The target was a DUF306 domain-containing protein from Ascidiaceihabitans, or possibly one domain of it. The site lay mainly across strands carrying H105, D107, T109, I114, T116, T122 and Q124, with V34 and T35 alongside and loop residues such as Y72 and P73 at the edge.

Target sequence: MKYLAFVLAFYATACTSDDVSQYDSTADTVWTLVTLDGTPFPAKATLTFPTSGQLAGRAPCNAYRAEQTAPYPAFAAGPILSTKAACPNLPLEQRYLKALGEVTHADITKTTLILTSTNGRTLQFKPDD

Starting binder, a 115-residue nanobody: EVQLVESGGGLVQTGDSLRLSCAASGSDISDNSVAWFRQAPGKQRELVARVGIKGYLVYADFAKVRFTISRDTAKQTVYLQMSSLRPEDTAVYYCAVWSINGNYWGQGTQVTVSS

Co-folded model of the target and the binder:
């Protein structure tokens, strides 16, 4: 009984460590980037959480995806896989995807998603209407 | 526009405590993520502590035992209580507020810890 009770308690604890997809976001929510490091981002970038443990979206030139299994409020994008289209906004895409790979924490509500790093990098999103 | 004014820095001795304050105006900080950062000379700026919109707390490893972030939404003030200060805590400490409309930073307050 004592060992089995600990196993059940660990199950409950594991459920409370769910990733950001379990908080104020749905598979249908499209998060549109508003600012990068406090500055309005001059191209379209989107982020979605299509299922637990995954993120996906459109960067300015390419579609992209990665794993994201860190428990909320932690955030850690795994290796980002993207298509390889060239377009005029490729430098902005590279800035966005680099920042996305660097952020380590999330703060999410129904109307706001903020991703941050320990050195002050920020990505701020609003839901697409 | 959000404005942030830090206060409470100064020269203290190793082992002392110090409370930093950050007065915010121009927005309701209850709707924002708020944080303290620090920057020592020649080093990169680093997070000290953050409180999210929903109240989730994040601390840097160096801070999680010795420092406490809090906010008082009635006073529109963010605090950093620092205890057991060490010389390596010497830095300019910055308050930050992150809103959907942008990032706002204070001017910074100097904390100097002598041995």
């Amino acid at each position: 009984m004592k060992y089995l009770a600990f196993v059940l308690a660990f199950y409950a604890t594991a459920c409370t460590s769910d990733d950001v997809s379990q908080y104020d976001s749905t598979a249908d929510t499209v998060w549109t980037l508003v600012t990068l490091d406090g500055t309005p981002f001059p191209a379209k970038a989107t982020l979605t959480f299509p299922t637990s443990g995954q993120l996906a979206g459109r960067a300015p030139c390419n579609a992209y995806r990665a794993e994201q299994t860190a428990p909320y409020p932690a955030f850690a994008a795994g290796p980002i896989l993207s298509t390889k289209a060239a377009c005029p906004n490729l430098p902005l895409e590279q800035r966005y995807l680099k920042a996305l790979g660097e952020v380590t924490h999330a703060d999410i509500t129904k109307t706001t998603l903020i991703l941050t790093s320990t050195n002050g990098r920020t990505l701020q999103f609003k839901p697409d209407d | 526009e959000v404005q942030l004014v830090e206060s409470g820095g100064g020269l203290v001795q190793t082992g002392d405590s110090l409370r930093l304050s950050c007065a915010a105006s121009g927005s309701d900080i209850s709707d924002n993520s708020v944080a303290w950062f620090r920057q020592a000379p020649g080093k990169q700026r680093e997070l000290v502590a953050r409180v999210g919109i929903k109240g989730y707390l994040v601390y840097a490893d160096f801070a999680k035992v010795r420092f406490t972030i809090s906010r008082d939404t009635a006073k529109q003030t963010v605090y950093l209580q620092m205890s057991s200060l060490r010389p390596e805590d010497t830095a300019v400490y910055y308050c930050a507020v992150w809103s959907i409309n942008g990032n706002y930073w204070g001017q910074g307050t100097q904390v100097t810890v002598s041995s």

Residues are numbered sequentially along each chain, not by an antibody scheme. Every structure and every verdict on binding here came from prediction, not measurement. Each design made replacements in the nanobody and was compared with the parent, the best design up to that point.

The first design, Y56E/S99G/I100F, was predicted to weaken binding. In the parent, Y56 in CDR2 lay against the target's Y72 and P73. In CDR3, S99 made a backbone hydrogen bond to the target's Q124, and I100 touched its V34 and F125. The variant could not be placed reliably, so a lost aromatic contact, a looser backbone and a bulkier side chain all remained possible causes.

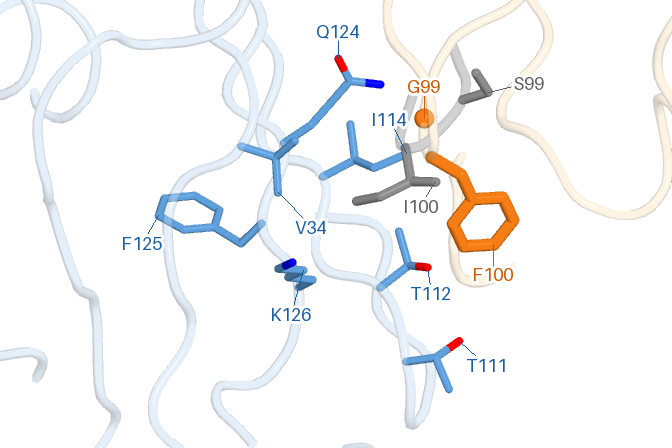
I100F and S99G laid onto the parent's pose near the target's V34, Q124 and F125, with old side chains gray, new ones orange and target residues blue. These views use one predicted model apiece and draw its polar contacts as dashes; the text follows the consensus of the predictions, so the two can differ.

With G52A/I53Q/V58L, all in CDR2, computed binding went down. G52 had grazed the target's D107, and V58 had rested on its H105. I53 had hydrogen-bonded to D107 through its backbone while leaning on D107 and T109. Polar glutamine may have been a poor substitute there, but no dependable pose emerged to show it.

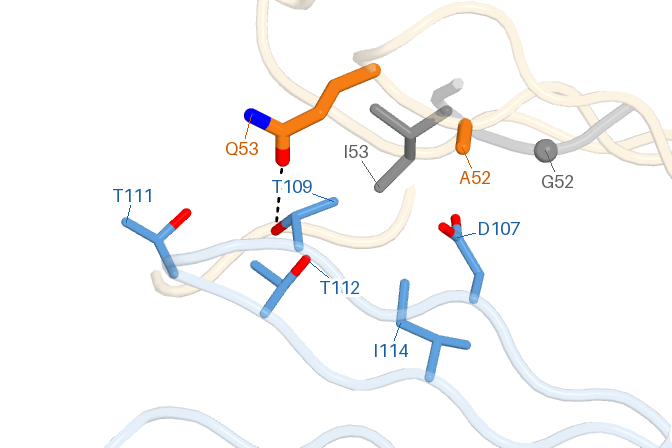
I53Q and G52A with the target's D107, T109 and T112.

G52L/W98F/I100V was predicted to strengthen binding greatly. Where glycine had offered no side chain, L52 reached the target's P73 and D107. In CDR3, F98 kept tryptophan's contacts with the target's T116 and T122 and added I114, while V100 kept V34 and traded F125 for T112, Q124 and K126. The binder's R50 also gained a hydrogen bond to the target's T116. Filling a gap in CDR2 while slimming CDR3 may have improved the fit, though no single replacement could be credited. This design became the parent.

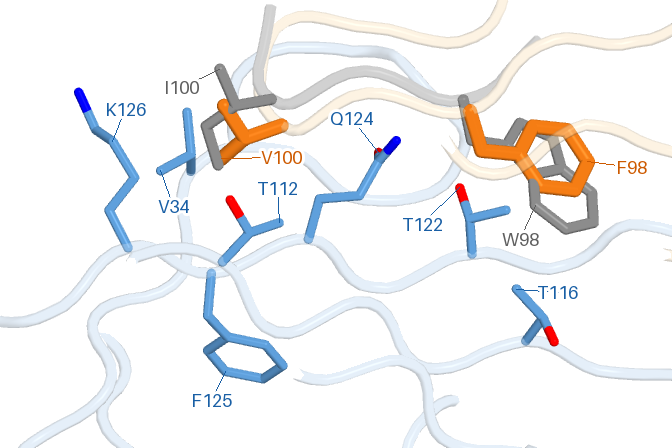
I100V and W98F with the target's V34, T116, T122, Q124 and K126.

V58T made the nanobody more likely to bind, by the model. Valine had sat against the target's H105, whereas threonine only brushed H105 and P73. The binder's R50 now leaned on H105 and hydrogen-bonded to it, although Y56 lost touch with the target's Y72. Threonine is about the size of valine but carries a hydroxyl, which may have suited the polar surroundings of the histidine. The replacement was carried forward.

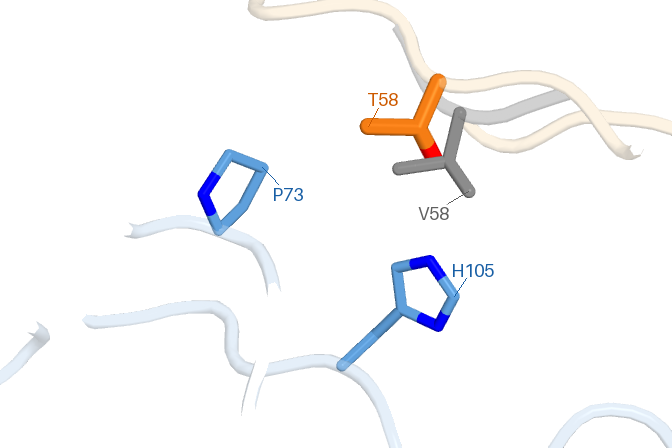
V58T beside the target's P73 and H105.

Computed binding fell with I53V. The backbone hydrogen bond to the target's D107 survived, as did the contacts with D107 and T109, but valine no longer reached T112. The neighboring L52 also lost the target's Y72, despite small gains at binder positions 56 and 58. Isoleucine's extra carbon apparently helped it span this threonine-rich surface.

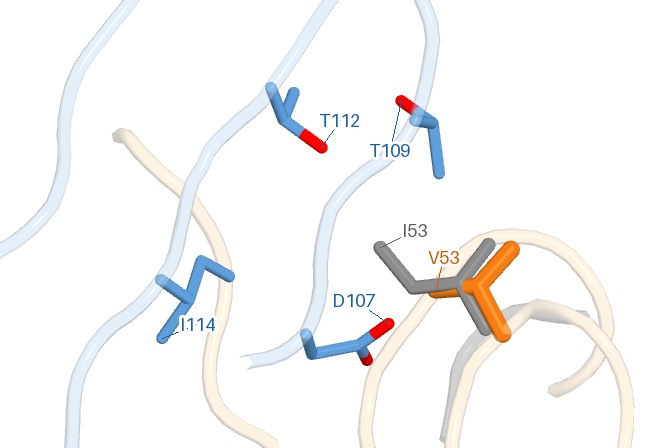
I53V with the target's D107, T109 and T112.

I53K/F98T/N103Q left the nanobody far less likely to bind in the model, with no credible pose. It put a charge where I53 had met the target's T109 and T112, and removed the ring that covered I114, T116 and T122. It also lengthened N103 in CDR3, which had hydrogen-bonded to the target's T122 and Q124. Any of these could have been costly.

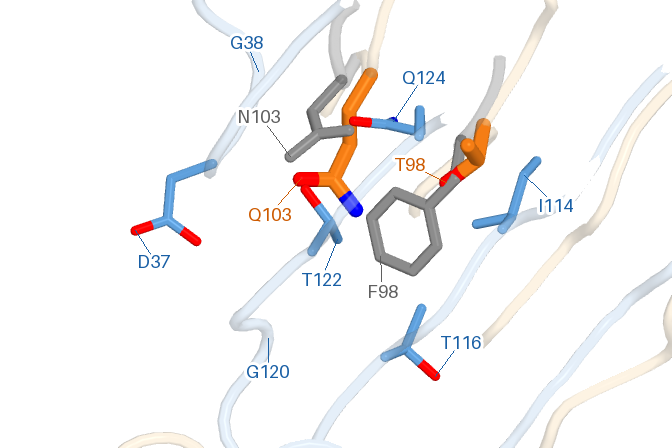
N103Q and F98T laid onto the parent's pose near the target's G38, I114, T116, T122 and Q124.

V100I left predicted binding about the same. Isoleucine retained the target's V34, Q124 and F125, but lost the contact with K126 and the backbone hydrogen bond to T35. Either branched hydrophobic residue seemed acceptable, which suggested that the earlier large gain owed more to positions 52 and 98. Valine stayed.

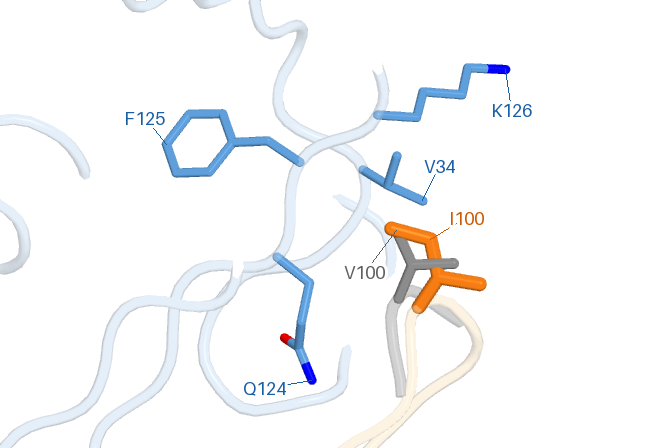
V100I among the target's V34, Q124, F125 and K126.

S33H/R50V was predicted to weaken binding. In the parent, S33 in CDR1 hydrogen-bonded to the target's D107, and R50 in CDR2 did so to H105 and T116. The variant docked differently, with H33 against the target's T69 and A70 and V50 against P71. Losing those polar links may have released the nanobody from its original position.

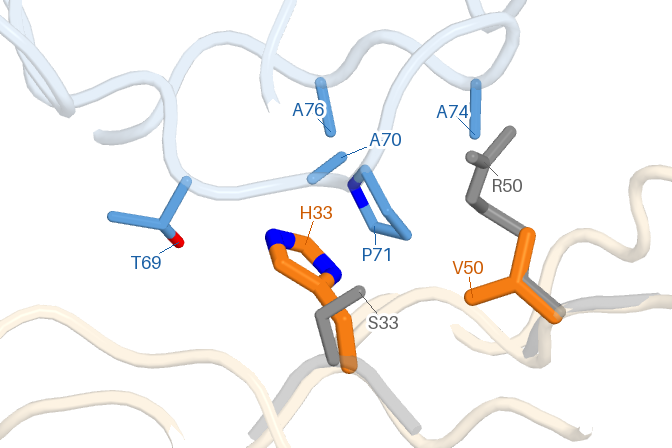
S33H and R50V near the target's T69, A70 and P71, with the old binder laid onto the new pose.

Under S33N/F98K, computed binding dropped sharply. The pair enlarged the serine next to the target's D107 and put a flexible, charged lysine where phenylalanine had covered I114, T116 and T122. That patch of methyl-bearing side chains would be expected to prefer the ring, but the pose was too uncertain to apportion blame.

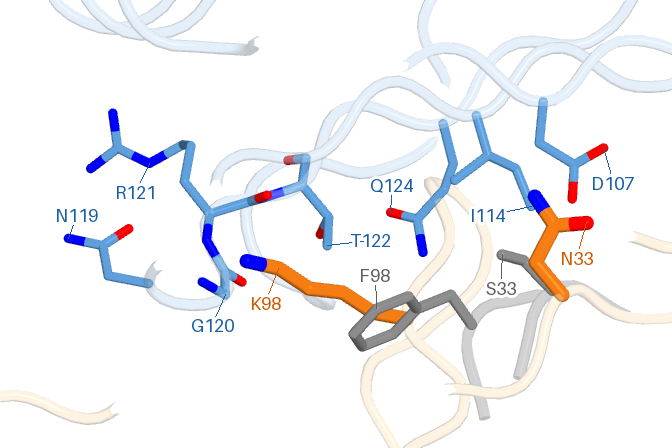
F98K and S33N laid onto the parent's pose near the target's D107, I114 and T122.

R50L/N101D was also far less likely to bind, by the model, and yielded no trustworthy pose. Leucine could not supply arginine's hydrogen bonds to the target's H105 and T116. N101 in CDR3 had only skimmed the target's V34, T35 and G38, but aspartate there added a negative charge near the target's D37. Both changes made the binder less positive, perhaps a drawback at a site bearing several aspartates.

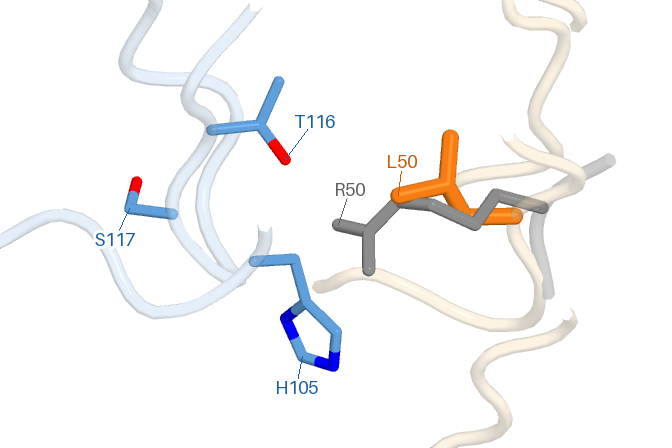
R50L laid onto the parent's pose beside the target's H105, T116 and S117.

S33N alone was predicted to weaken binding greatly. Asparagine still hydrogen-bonded to the target's D107, but without serine's snug contact. Elsewhere, the binder's R50 lost its hydrogen bond to H105, and I53 slipped off the target's T112. The larger side chain probably nudged its neighbors out of place, so keeping the hydrogen bond was not enough. This also meant that the S33N/F98K result said little about lysine.

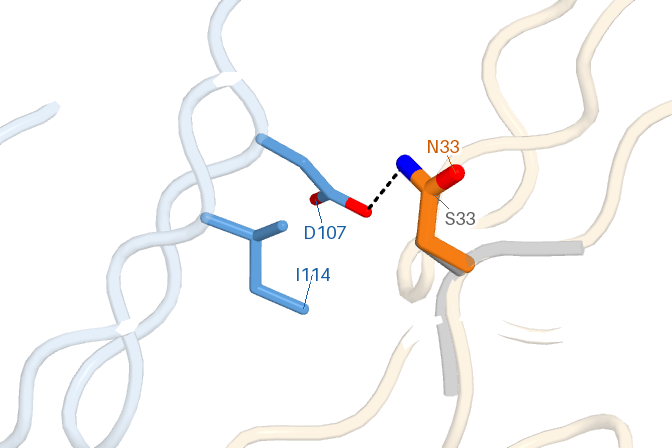
S33N with the target's D107 and I114.

T58G/S99E sent computed binding far down, and the model found no convincing placement. Glycine removed the threonine that had sat lightly by the target's P73 and H105. Position 99 had bonded to the target's Q124 through its backbone, which glutamate could in principle still do, though its length and charge may have fitted badly. The old contacts did not settle the cause.

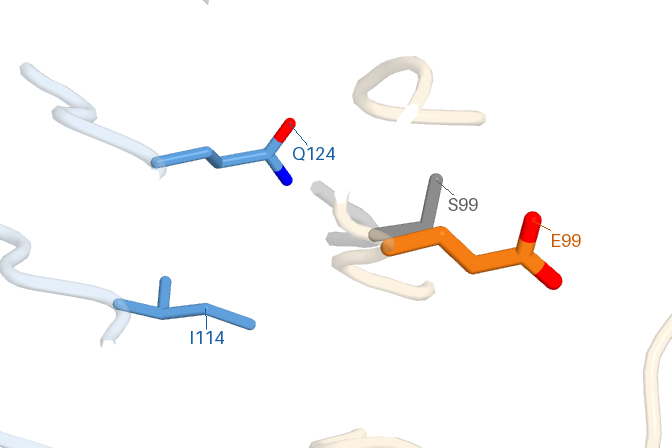
S99E near the target's I114 and Q124.

With L52N, the nanobody was much less likely to bind, by the model. Leucine had nestled against the target's Y72, P73 and D107. Asparagine kept D107 and formed a hydrogen bond to Y72, but gave up the close fit against both rings. The binder's I53 lost the target's T112, and K54 shifted from T109 toward Y72 and I108. Since the two side chains are similar in size, this spot seemed to need hydrophobic surface more than another hydrogen bond.

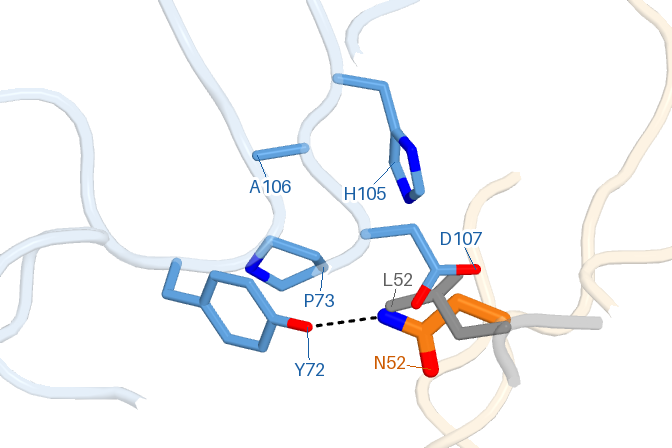
L52N with the target's Y72, P73 and D107.

S33K/V51H/G102H was predicted to weaken binding severely, leaving no reliable pose. All three replacements added bulk. S33 had hydrogen-bonded to the target's D107, V51 in CDR2 had grazed the same residue, and G102 in CDR3 had skirted T35, G38 and Q124. Lysine might have paired with the aspartate, but crowding at any of these positions could have outweighed that attraction.

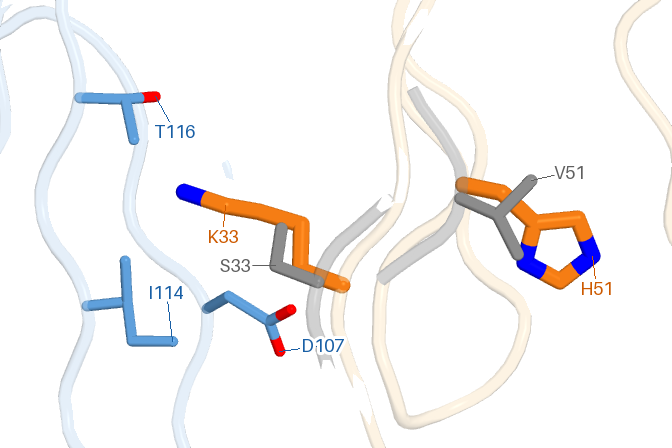
S33K and V51H laid onto the parent's pose near the target's D107, I114 and T116.

Computed binding went up with D31S/N32Y. Neither CDR1 position touched the target consistently, before or after. The framework residue L47 gained contact with the target's H105, and T58 settled against P73, while R50 lost its hydrogen bonds and V100 lost the target's V34. These shifts did not explain the result, though reshaping CDR1 or removing a negative charge may have helped indirectly. This design became the parent.

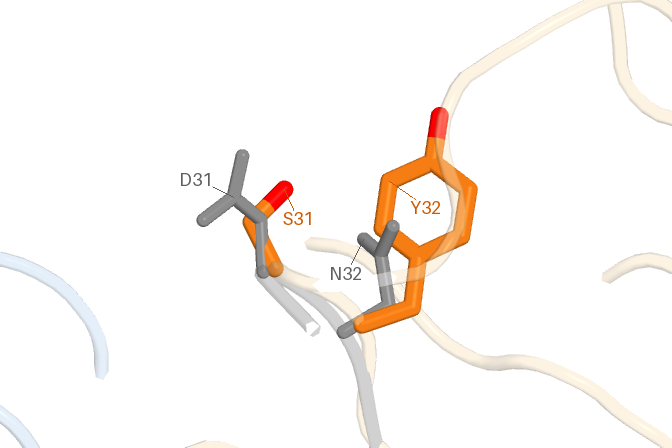
D31S and N32Y, with no target residue close enough to be drawn.

S33I/V51A/L52T made binding far less likely in the model. I33 touched the target's D107 and I114 but could not form serine's hydrogen bond, and A51 lost valine's faint contact with D107. T52 kept D107 but fell short of the target's Y72 and P73. The effects could not be separated, but the losses echoed the single replacements at positions 33 and 52.

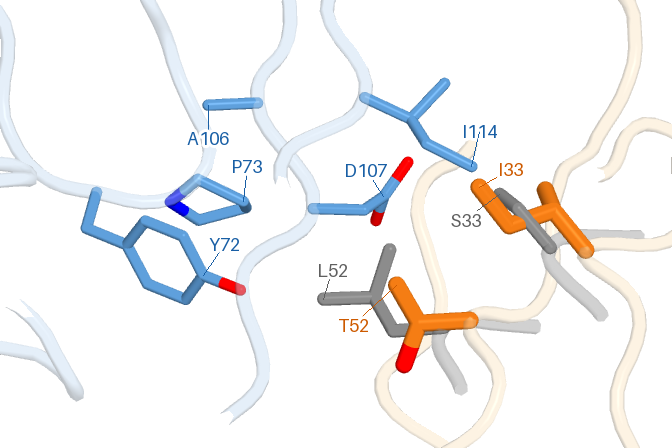
L52T and S33I with the target's Y72, P73, D107 and I114.

The best design overall carried D31S/N32Y/G52L/V58T/W98F/I100V. It was predicted to bind far more strongly than the starting nanobody, with a confidently modelled interface.

Final sequence: EVQLVESGGGLVQTGDSLRLSCAASGSDISSYSVAWFRQAPGKQRELVARVLIKGYLTYADFAKVRFTISRDTAKQTVYLQMSSLRPEDTAVYYCAVFSVNGNYWGQGTQVTVSS

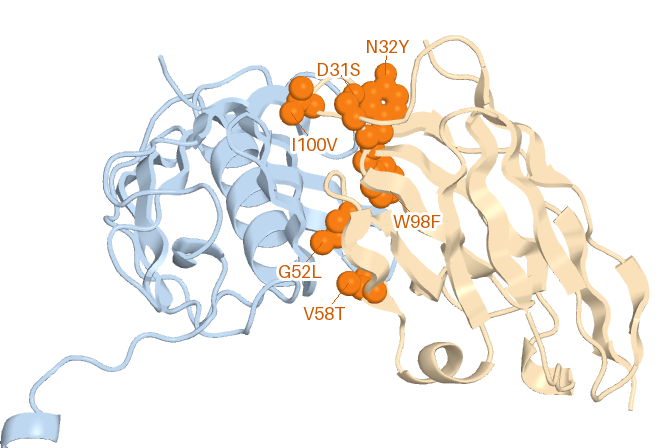
The final complex, with the target pale blue, the binder pale orange and the side chains that differ from the start shown as orange spheres.

For this target, the predictions favored a close fit around D107, with a small hydrogen-bonding serine at binder position 33 and hydrophobic side chains at 52 and 53. Leucine at 52 met the target's Y72 and P73, and isoleucine at 53 reached T109 and T112. Near the target's H105, the best design had arginine at 50 and threonine at 58. In CDR3, it had phenylalanine at 98 over the target's I114, T116 and T122, while either valine or isoleucine appeared to suit position 100. Serine at 31 and tyrosine at 32 were favored as a pair, without direct contact.

The best design also retained a salt bridge from K54 to the target's D24, hydrogen bonds from S99 and N103 to the target's T122–Q124 stretch, and framework contacts with T118–G120, though none was tested alone. The clearest things to avoid, by the model, were a larger residue at 33, a polar one at 52 and a shorter one at 53. Designs that removed R50 or the ring at 98 also fared poorly, but always alongside other replacements.